Substitutions in an antibody Fv modelled against a KaiC-like domain

The starting design is an antibody Fv that sits across a helix and neighbouring strands of a KaiC-like domain-containing protein from a Desulfurococcaceae archaeon. All structures and effects described here come from comparing computational predictions, and none is measured.

Target: MRVISDLRELMEVVYGRDVVLVVISRTGVPEARVLQKTLRRIEEKSRGLVTTVMFLSEELKNDTVTISLFFKGVEVVRQDGIFGNEKKDYEALKWTISSVLNSRGVETPF

Starting design: VH: QVQLVESGAEVKKPGSSVKVSCKASGGTFSRLVISWVRQAPGRGLEWMGRFIPLLELKNYAQNFPGRVTITADKSTSTVYMELRSLTSDDTAVYYCARVSDYGGLDVWGQGTMVTVSS VL: AIRMTQSPSTLSASVGDRVTITCRASQTIKNDLAWYQQKPGKAPKLLIYDASKLQSGVPSRFSGSGSGTEFTLTISSLQPDDFATYYCQQYYDRKQLTFGQGTRLEIK

Modelled complex:
Amino acid sequence: MRVISDLRELMEVVYGRDVVLVVISRTGVPEARVLQKTLRRIEEKSRGLVTTVMFLSEELKNDTVTISLFFKGVEVVRQDGIFGNEKKDYEALKWTISSVLNSRGVETPF
Amino acid sequence: QVQLVESGAEVKKPGSSVKVSCKASGGTFSRLVISWVRQAPGRGLEWMGRFIPLLELKNYAQNFPGRVTITADKSTSTVYMELRSLTSDDTAVYYCARVSDYGGLDVWGQGTMVTVSS
Amino acid sequence: AIRMTQSPSTLSASVGDRVTITCRASQTIKNDLAWYQQKPGKAPKLLIYDASKLQSGVPSRFSGSGSGTEFTLTISSLQPDDFATYYCQQYYDRKQLTFGQGTRLEIK
């Protein structure tokens, strides 16, 4: 999992990897802290297929957490909010990632 | 069904700028990824840059260093491309096109002819 | 930037012919390649994406093949509507997309 706050660095990751999961949040949001463990687990269980990013934006005016999946540099999924439970959030994101990648002919190790 | 409608033809003097609009309908603008592509008369296609609505991310082709700005207006579902410091070599048709989820350009505007002459 | 080279530059053929157009990349682009058709005065039309996948609404006489650096577009039985210019495009380098120079398919 990478922690990024610079848009240029974010774009380097999104364009440099085939599968990137990005969480967008303000610093200190409780939902974002819950997701840190979830993101590390996703990256590990995908055996490096999925690169995960926590993007901390100081320009956000609210505590909404946005989760975006990028495939080959294109945003293909966007989700606002989470369950707030590590196991449920992991299983939900795993299902979403697997569904999207399988529909594009990419096998997932989950 | 996404449809893209571009602004009308323009005639410009060297050294000026042009701003072409691309109005989208029939889709969700917050998910609409737009590329700009140009074609000089009798020539091939040249990618200029891309707009991604998430965080208003942009990337620009290296062959237009510092000359291209892509912006958007969510309230009108419109993406804009501005090309500065025009020369006669910039005479071309300028297309906007949707980037599909698979990476290809699957919906195109009708094109905007920009003529640069003294 | 990844250079995309098409051959031939111009191709003359008759209705019913099998036509093949080649696209070569200066480095591997895996399967991140699209084919477009363009008629005079019109915007390009996407035919093939991911090197071999047919875009919705495109006739099945169009097919794509190849991976890495060598790619082909094939029209199995040329129709009058197929006389146009064809472009390949790589999107492997997501920061600098490039097109081939085009192949003009003309009636013989």

Heavy- and light-chain residues carry the prefixes H: and L:, and target residues carry none. Numbering is sequential along each chain and follows no antibody scheme.

In CDR-H2, H:Leu54, H:Leu55 and H:Leu57 cover a hydrophobic patch formed by Leu7, Met11, Ile24, Phe55 and Phe70. The helical residue Tyr15 is surrounded by H:Arg50, H:Ile52, H:Asn59, L:Arg94 and L:Lys95. CDR-H1 hydrogen-bonds to the strand bearing Val76 and Arg78, while CDR-H3 reaches Val76 and Arg104. The light chain forms salt bridges with Glu12, Asp18 and Lys72. Each design is made from, and compared with, the best sequence so far, called the parent sequence.

Design 1 introduces H:V33Q in CDR-H1, where the valine has no steady contact with the target. Predicted affinity is improved. The glutamine rests against Val74 and hydrogen-bonds to the Glu75 backbone, and H:Arg31 gains a salt bridge with Glu75. A longer, polar side chain probably helps by reaching a backbone group that valine cannot bond to. This design becomes the parent sequence.

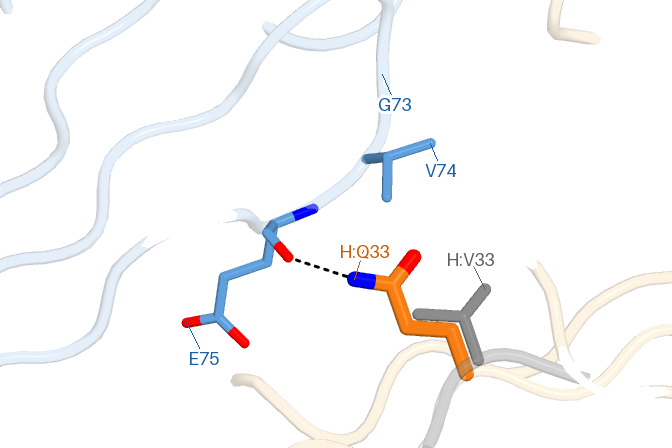
H:V33Q beside Gly73, Val74 and Glu75, with the old side chain in gray, the new one in orange and target residues in blue. In every panel, a dashed line is a polar contact in that particular model; the text counts only contacts that most of the models share.

Design 2 combines H:S30T in CDR-H1 with H:Y102K in CDR-H3. The serine makes a backbone hydrogen bond with Arg78, and the tyrosine lies against Arg104. Variant and parent sequence are predicted to bind about the same. Threonine preserves the bond, whereas lysine only grazes Arg104, which gains a backbone hydrogen bond with H:Asp101. The tyrosine contact appears replaceable in this setting, but neither substitution is kept.

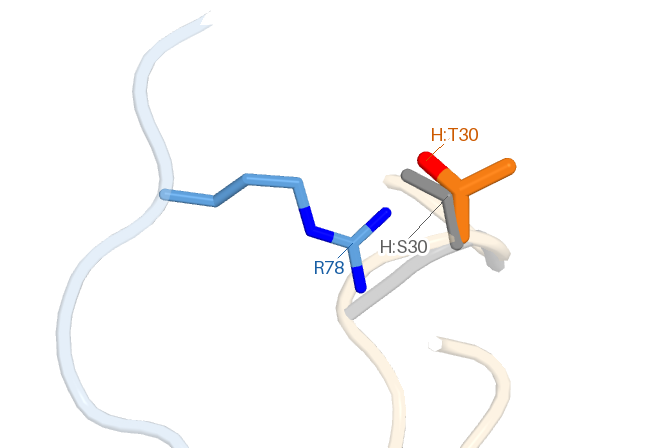
H:S30T next to Arg78.

Design 3 carries H:D101W, replacing a CDR-H3 aspartate that sits against Val76. Next to the parent sequence, it is predicted to bind far worse. The model finds no reliable placement for the Fv, so new contacts cannot be assigned. The indole may be too large for the space beside Val76, and the substitution is dropped.

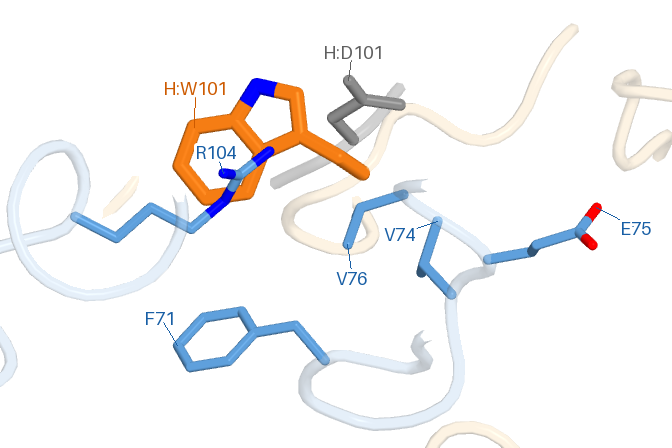
H:D101W superposed on the parent pose, with Phe71, Val74, Glu75, Val76 and Arg104.

Design 4 changes the same aspartate beside Val76 through H:D101N. Predicted affinity is essentially unaltered. Asparagine keeps the Val76 contact and makes a backbone hydrogen bond with Arg104, while the H:Arg31 salt bridge to Glu75 disappears. Size may matter more than charge at this position. The parent sequence stands.

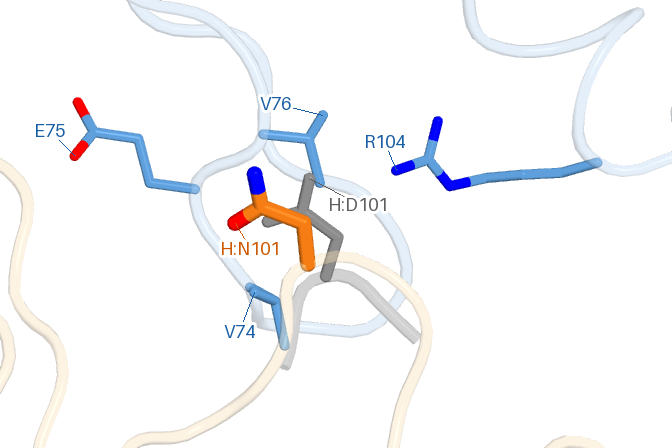
H:D101N near Val74, Glu75, Val76 and Arg104.

Design 5 introduces L:R94E in CDR-L3. The arginine lies against Tyr15 and Lys72, hydrogen-bonds to the Arg17 backbone and pairs with Asp18. Of variant and parent, the variant is predicted to bind far more weakly, and its position on the target is unresolved. Reversing the charge plausibly turns attraction to Asp18 into repulsion. Arginine is retained.

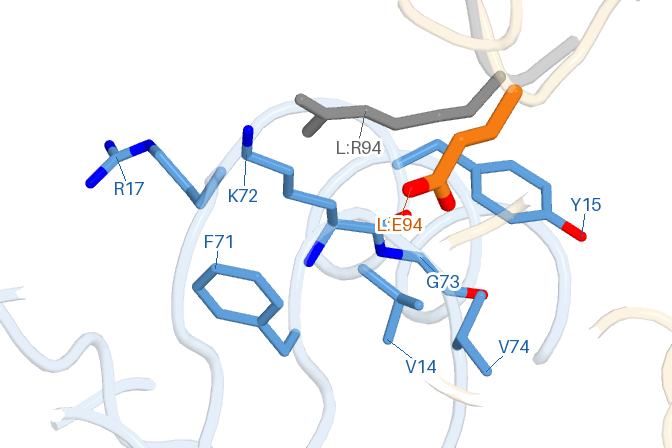
L:R94E superposed on the parent pose, with Tyr15, Arg17, Lys72 and Gly73.

Design 6 pairs H:R50Y in CDR-H2 with H:D101N. The original residues contact Tyr15 and Val76, respectively. This design is expected to bind far worse than the parent sequence and yields no dependable model of the complex. Because H:D101N alone is tolerated, H:R50Y is the likely cause, perhaps because a rigid ring cannot follow the arginine's path beside Tyr15. Both substitutions are discarded.

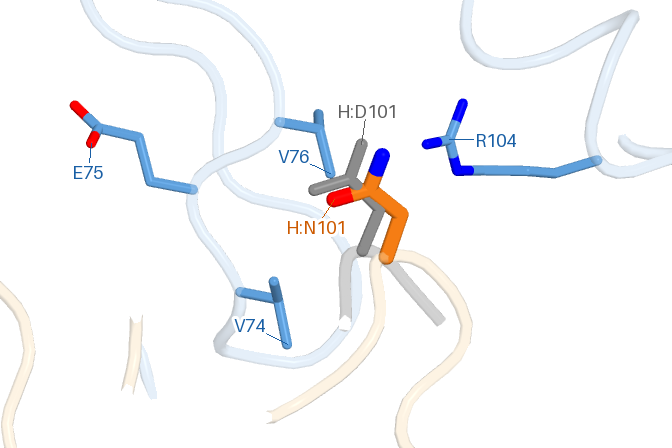
H:D101N with Val74, Glu75, Val76 and Arg104.

Design 7 combines H:D101V with L:K95R in CDR-L3. The aspartate touches Val76, and the lysine lies against Tyr15 while pairing with Glu12. Computed affinity is about unchanged. Valine keeps the Val76 contact and makes a backbone hydrogen bond with Arg104. Arginine stays on Tyr15 without bridging to Glu12, and H:Arg31 loses its bonds to Glu75 and Val76. The result again suggests that H:101 accepts compact side chains of varied polarity. The parent sequence is unchanged.

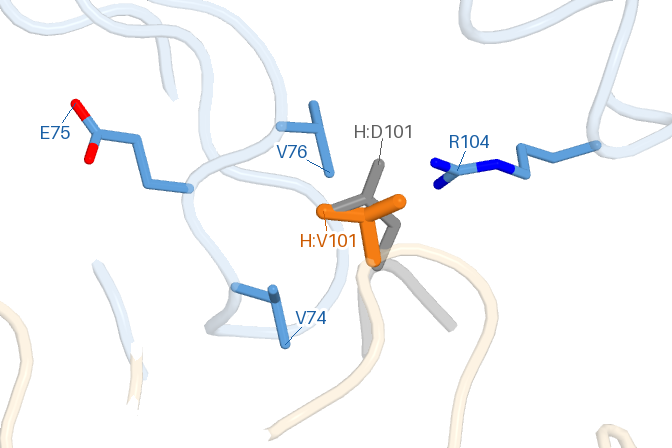
H:D101V near Val74, Glu75, Val76 and Arg104.

Design 8 carries H:Q33Y, replacing the glutamine that touches Val74 and bonds to the Glu75 backbone. The variant is predicted to bind far more weakly than the parent sequence. Tyrosine nevertheless keeps both interactions and adds packing and a hydrogen bond with Glu75. The H:Arg31 salt bridge is lost, but designs 4 and 7 tolerate that loss, so the contacts do not explain the decline. Glutamine stays.

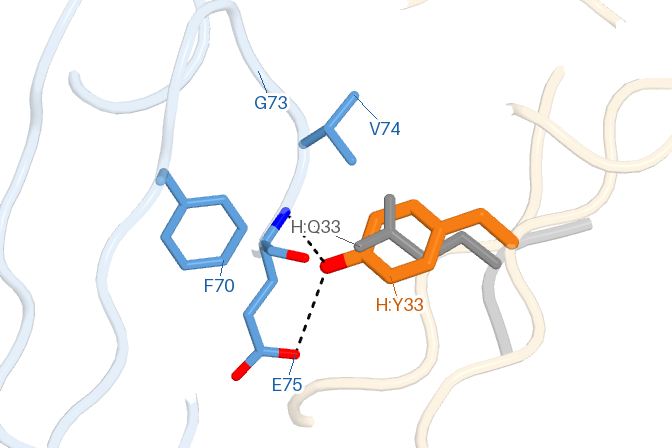
H:Q33Y beside Phe70, Gly73, Val74 and Glu75.

Design 9 joins H:I52T in CDR-H2 with H:V99I in CDR-H3. The isoleucine lies against Tyr15 and Phe70, and the valine only brushes Val74. Next to the parent sequence, this design is predicted to bind far better. H:Thr52 makes little contact, while H:Ile99 now packs against Val74, which H:Gln33 no longer does. H:Arg50 gains a hydrogen bond to the Gly73 backbone. Trimming one side chain and extending the other may let the Fv settle more snugly, although their contributions cannot be separated. Both are carried forward in the new parent sequence.

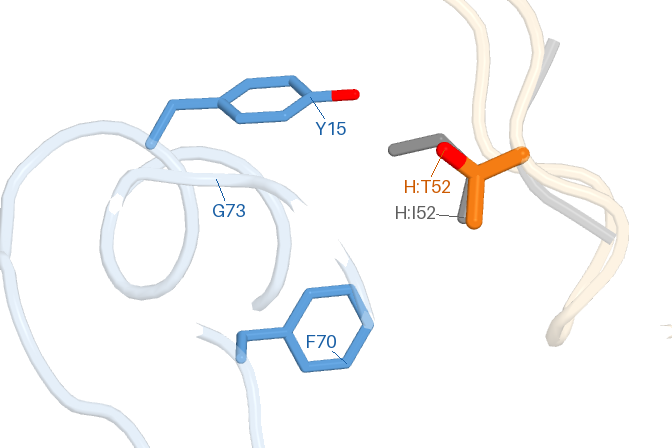
H:I52T near Tyr15, Phe70 and Gly73.

Design 10 combines H:S30Q with L:D32N in CDR-L1. The serine has its backbone bond with Arg78, and the aspartate forms a salt bridge with Lys72. Predicted affinity is compromised. Glutamine lies against Arg78 without the backbone bond, asparagine offers Lys72 only a neutral hydrogen bond, and H:Arg31 loses its Glu75 salt bridge and Arg78 contact. Weaker charge pairing could be responsible, but either substitution may contribute, and neither is kept.

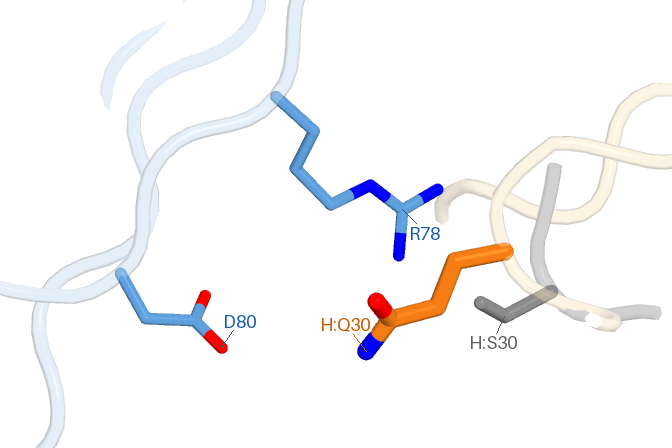
H:S30Q next to Arg78 and Asp80.

Design 11 pairs H:S30W with H:Q33D. The serine bonds to Arg78, while the glutamine now lies against Glu75 and bonds to its backbone. Variant and parent are predicted to bind about equally. Tryptophan spreads along the strand from Glu75 to Arg78, aspartate merely skims Gly73, and H:Arg31 lets go of Glu75. The broad aromatic contact may offset the lost polar bonds. The parent sequence is retained.

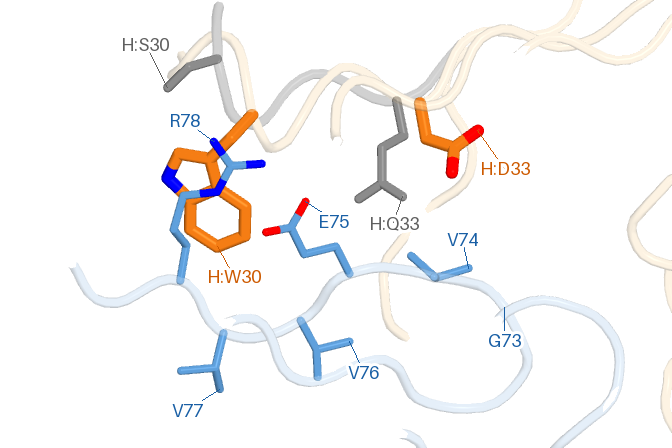
H:S30W and H:Q33D along the target segment from Gly73 to Arg78.

Design 12 combines H:R50S with L:R94H. Both arginines touch Tyr15; H:Arg50 also bonds to the Gly73 backbone, and L:Arg94 contacts Lys72, Gly73, the Arg17 backbone and Asp18. Next to the parent sequence, the variant is expected to bind far worse. Serine makes no stable contact. Histidine keeps the packing and bonds to the Lys72 backbone, but loses Arg17 and Asp18. Both replacements probably lack the reach and charge of arginine, though their effects are not separable. Neither is adopted.

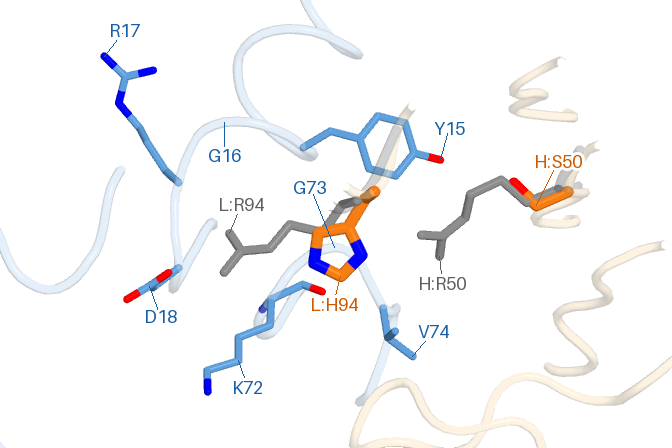
L:R94H and H:R50S with Tyr15, Arg17, Asp18, Lys72 and Gly73.

Design 13 introduces H:L57M in CDR-H2 and H:S100T in CDR-H3. The leucine rests on Met11 and Phe70, and the serine scarcely reaches Val74. Modelled affinity is essentially unaltered. Methionine keeps the leucine's contacts and adds Leu7, threonine remains marginal, and H:Tyr102 comes away from Arg104. The hydrophobic patch seems to accept either flexible nonpolar side chain. The parent sequence stands.

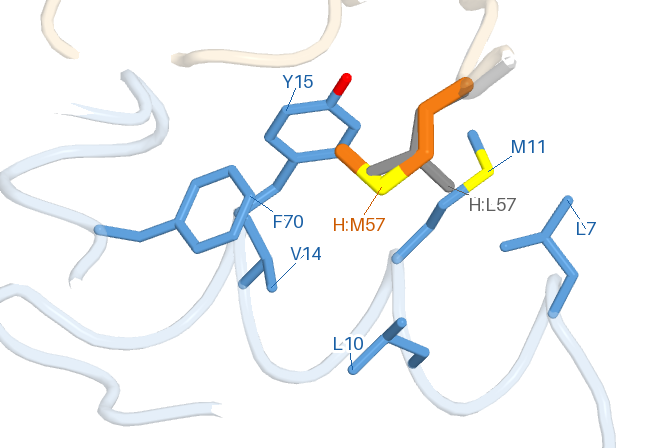
H:L57M among Leu7, Leu10, Met11, Val14, Tyr15 and Phe70.

Design 14 carries L:R94Y, replacing the arginine that spans Tyr15, Arg17, Asp18, Lys72 and Gly73. The variant is predicted to bind more weakly than the parent sequence. Tyrosine keeps the packing, extends it to Gly16 and Arg17, and hydrogen-bonds to Arg17 and Asp18. It cannot form the salt bridge, however, and H:Arg31 also loses its bonds to Glu75. Together with the glutamate and histidine variants, this suggests that positive charge at L:94 matters more than added contact. The substitution is dropped.

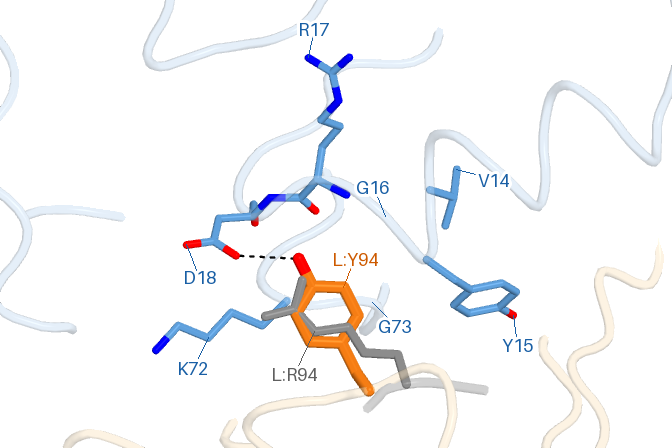
L:R94Y beside Tyr15, Gly16, Arg17, Asp18, Lys72 and Gly73.

Design 15 combines H:R31N with H:Q33I in CDR-H1. Both original residues bond to the Glu75 backbone, and the arginine also pairs with the Glu75 side chain and lies against Arg78 despite their like charges. Next to the parent sequence, predicted binding is far worse. Asparagine has no persistent contact, isoleucine touches only Val74, and H:Arg50 loses its bond to Gly73. Stripping polar contacts from this strand, with little in return, is the likely cost. Neither substitution is kept.

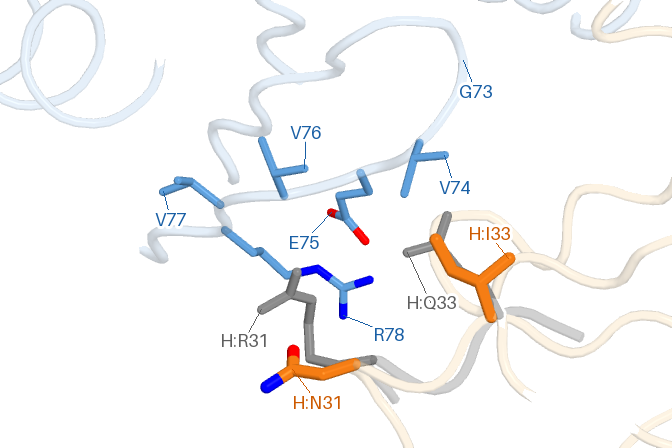
H:R31N and H:Q33I along the target segment from Gly73 to Arg78.

Design 16 pairs H:Q33I with H:L57Y. The glutamine engages Glu75, and the leucine covers Met11 and Phe70. Predicted affinity is compromised. Isoleucine again touches Val74 without a hydrogen bond, and tyrosine trades Phe70 for Leu7 and Tyr15 while keeping Met11. The bond from H:Arg50 to Gly73 is lost here too. That shared loss casts suspicion on H:Q33I, although it is never tested alone. The parent sequence is unchanged.

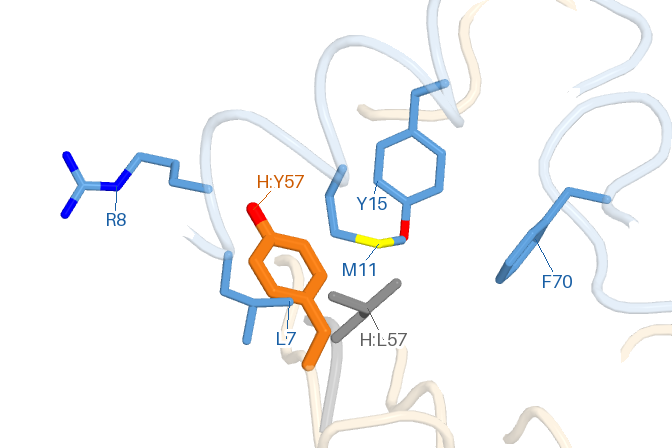
H:L57Y near Leu7, Arg8, Met11, Tyr15 and Phe70.

Design 17 combines H:R50L with L:R94H, replacing the arginines that flank Tyr15 and bond to Gly73, Arg17 and Asp18. The variant is predicted to bind far more weakly than the parent sequence. Leucine still touches Tyr15, and histidine keeps Tyr15, Lys72 and Gly73, but the polar bonds of both arginines vanish, as do those between H:Arg31 and Glu75. Packing around Tyr15 therefore seems insufficient by itself. Both arginines are retained.

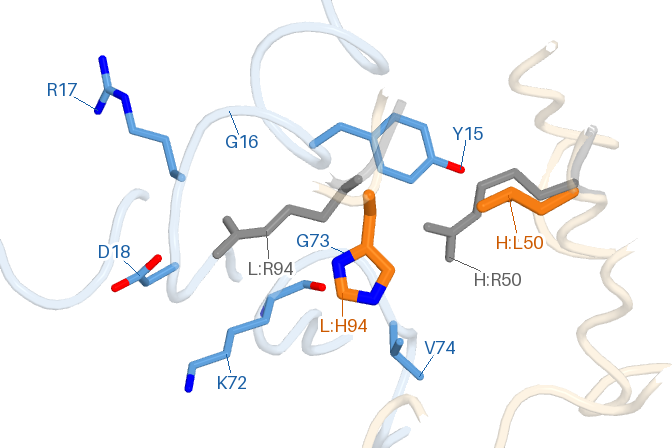
L:R94H and H:R50L with Tyr15, Arg17, Asp18, Lys72 and Gly73.

Design 18 introduces H:R31K and H:Q33K. Both original residues bond to Glu75, and the arginine also lies against Arg78. Next to the parent sequence, this design is predicted to bind worse. H:Lys33 touches Val74 and preserves the Glu75 backbone bond, but H:Lys31 makes no lasting contact, and H:Leu57 loses Met11. Charge alone may not replace the hydrogen bonding and flat surface of arginine's guanidinium group, though H:Q33K could also contribute. Neither substitution is kept.

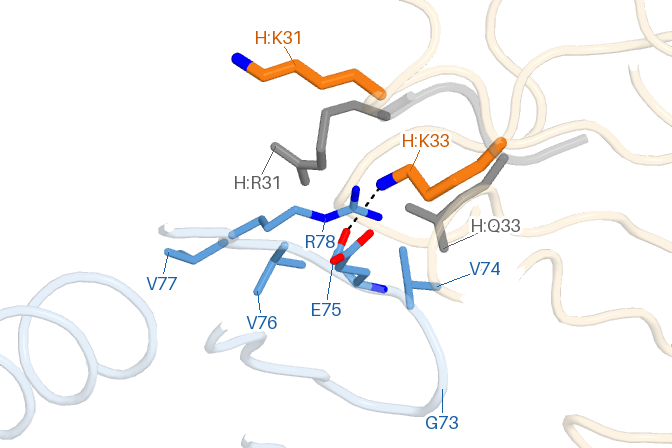
H:Q33K and H:R31K along the target segment from Gly73 to Arg78.

The best sequence overall is design 9, which carries H:V33Q, H:I52T and H:V99I. Its interface is modelled with confidence, and it is predicted to bind far better than the starting design.

Final design: VH: QVQLVESGAEVKKPGSSVKVSCKASGGTFSRLQISWVRQAPGRGLEWMGRFTPLLELKNYAQNFPGRVTITADKSTSTVYMELRSLTSDDTAVYYCARISDYGGLDVWGQGTMVTVSS VL: AIRMTQSPSTLSASVGDRVTITCRASQTIKNDLAWYQQKPGKAPKLLIYDASKLQSGVPSRFSGSGSGTEFTLTISSLQPDDFATYYCQQYYDRKQLTFGQGTRLEIK

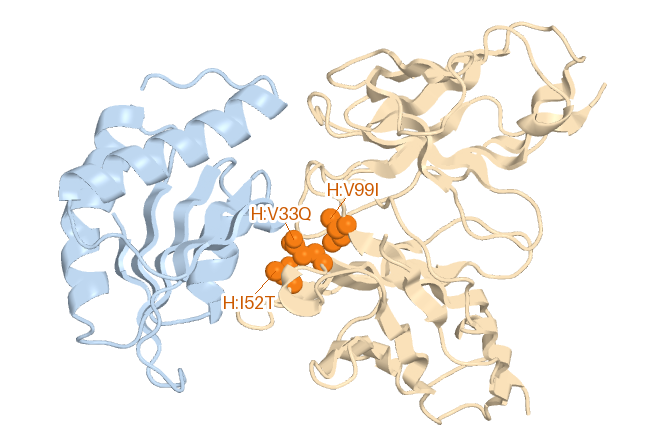
The whole final complex, with the target in pale blue, the Fv in pale orange and the side chains that differ from the start as orange spheres.

For this target, the predictions favor a hydrophobic core bordered by long polar side chains. H:Leu54, H:Leu55 and H:Leu57 cover the nonpolar patch, with methionine apparently acceptable at H:57; the other two are never varied. Arginine is favored at H:50 and L:94, flanking Tyr15 and reaching the Gly73 backbone and Asp18, respectively. Along the strand, the models prefer H:Arg31 and H:Gln33 against Glu75, together with the pairing of a small H:Thr52 and an H:Ile99 that reaches Val74. An acidic L:32 opposite Lys72 is also favored, on weaker evidence, while H:101 accepts aspartate, asparagine or valine.

The predictions disfavor tryptophan at H:101, tyrosine at H:33 and probably H:50, and removal or reversal of the charge at L:94. They also disfavor giving up the polar bonds to Glu75 without compensating contact. Extra contacts alone, as the tyrosines at H:33 and L:94 show, do not ensure tighter predicted binding.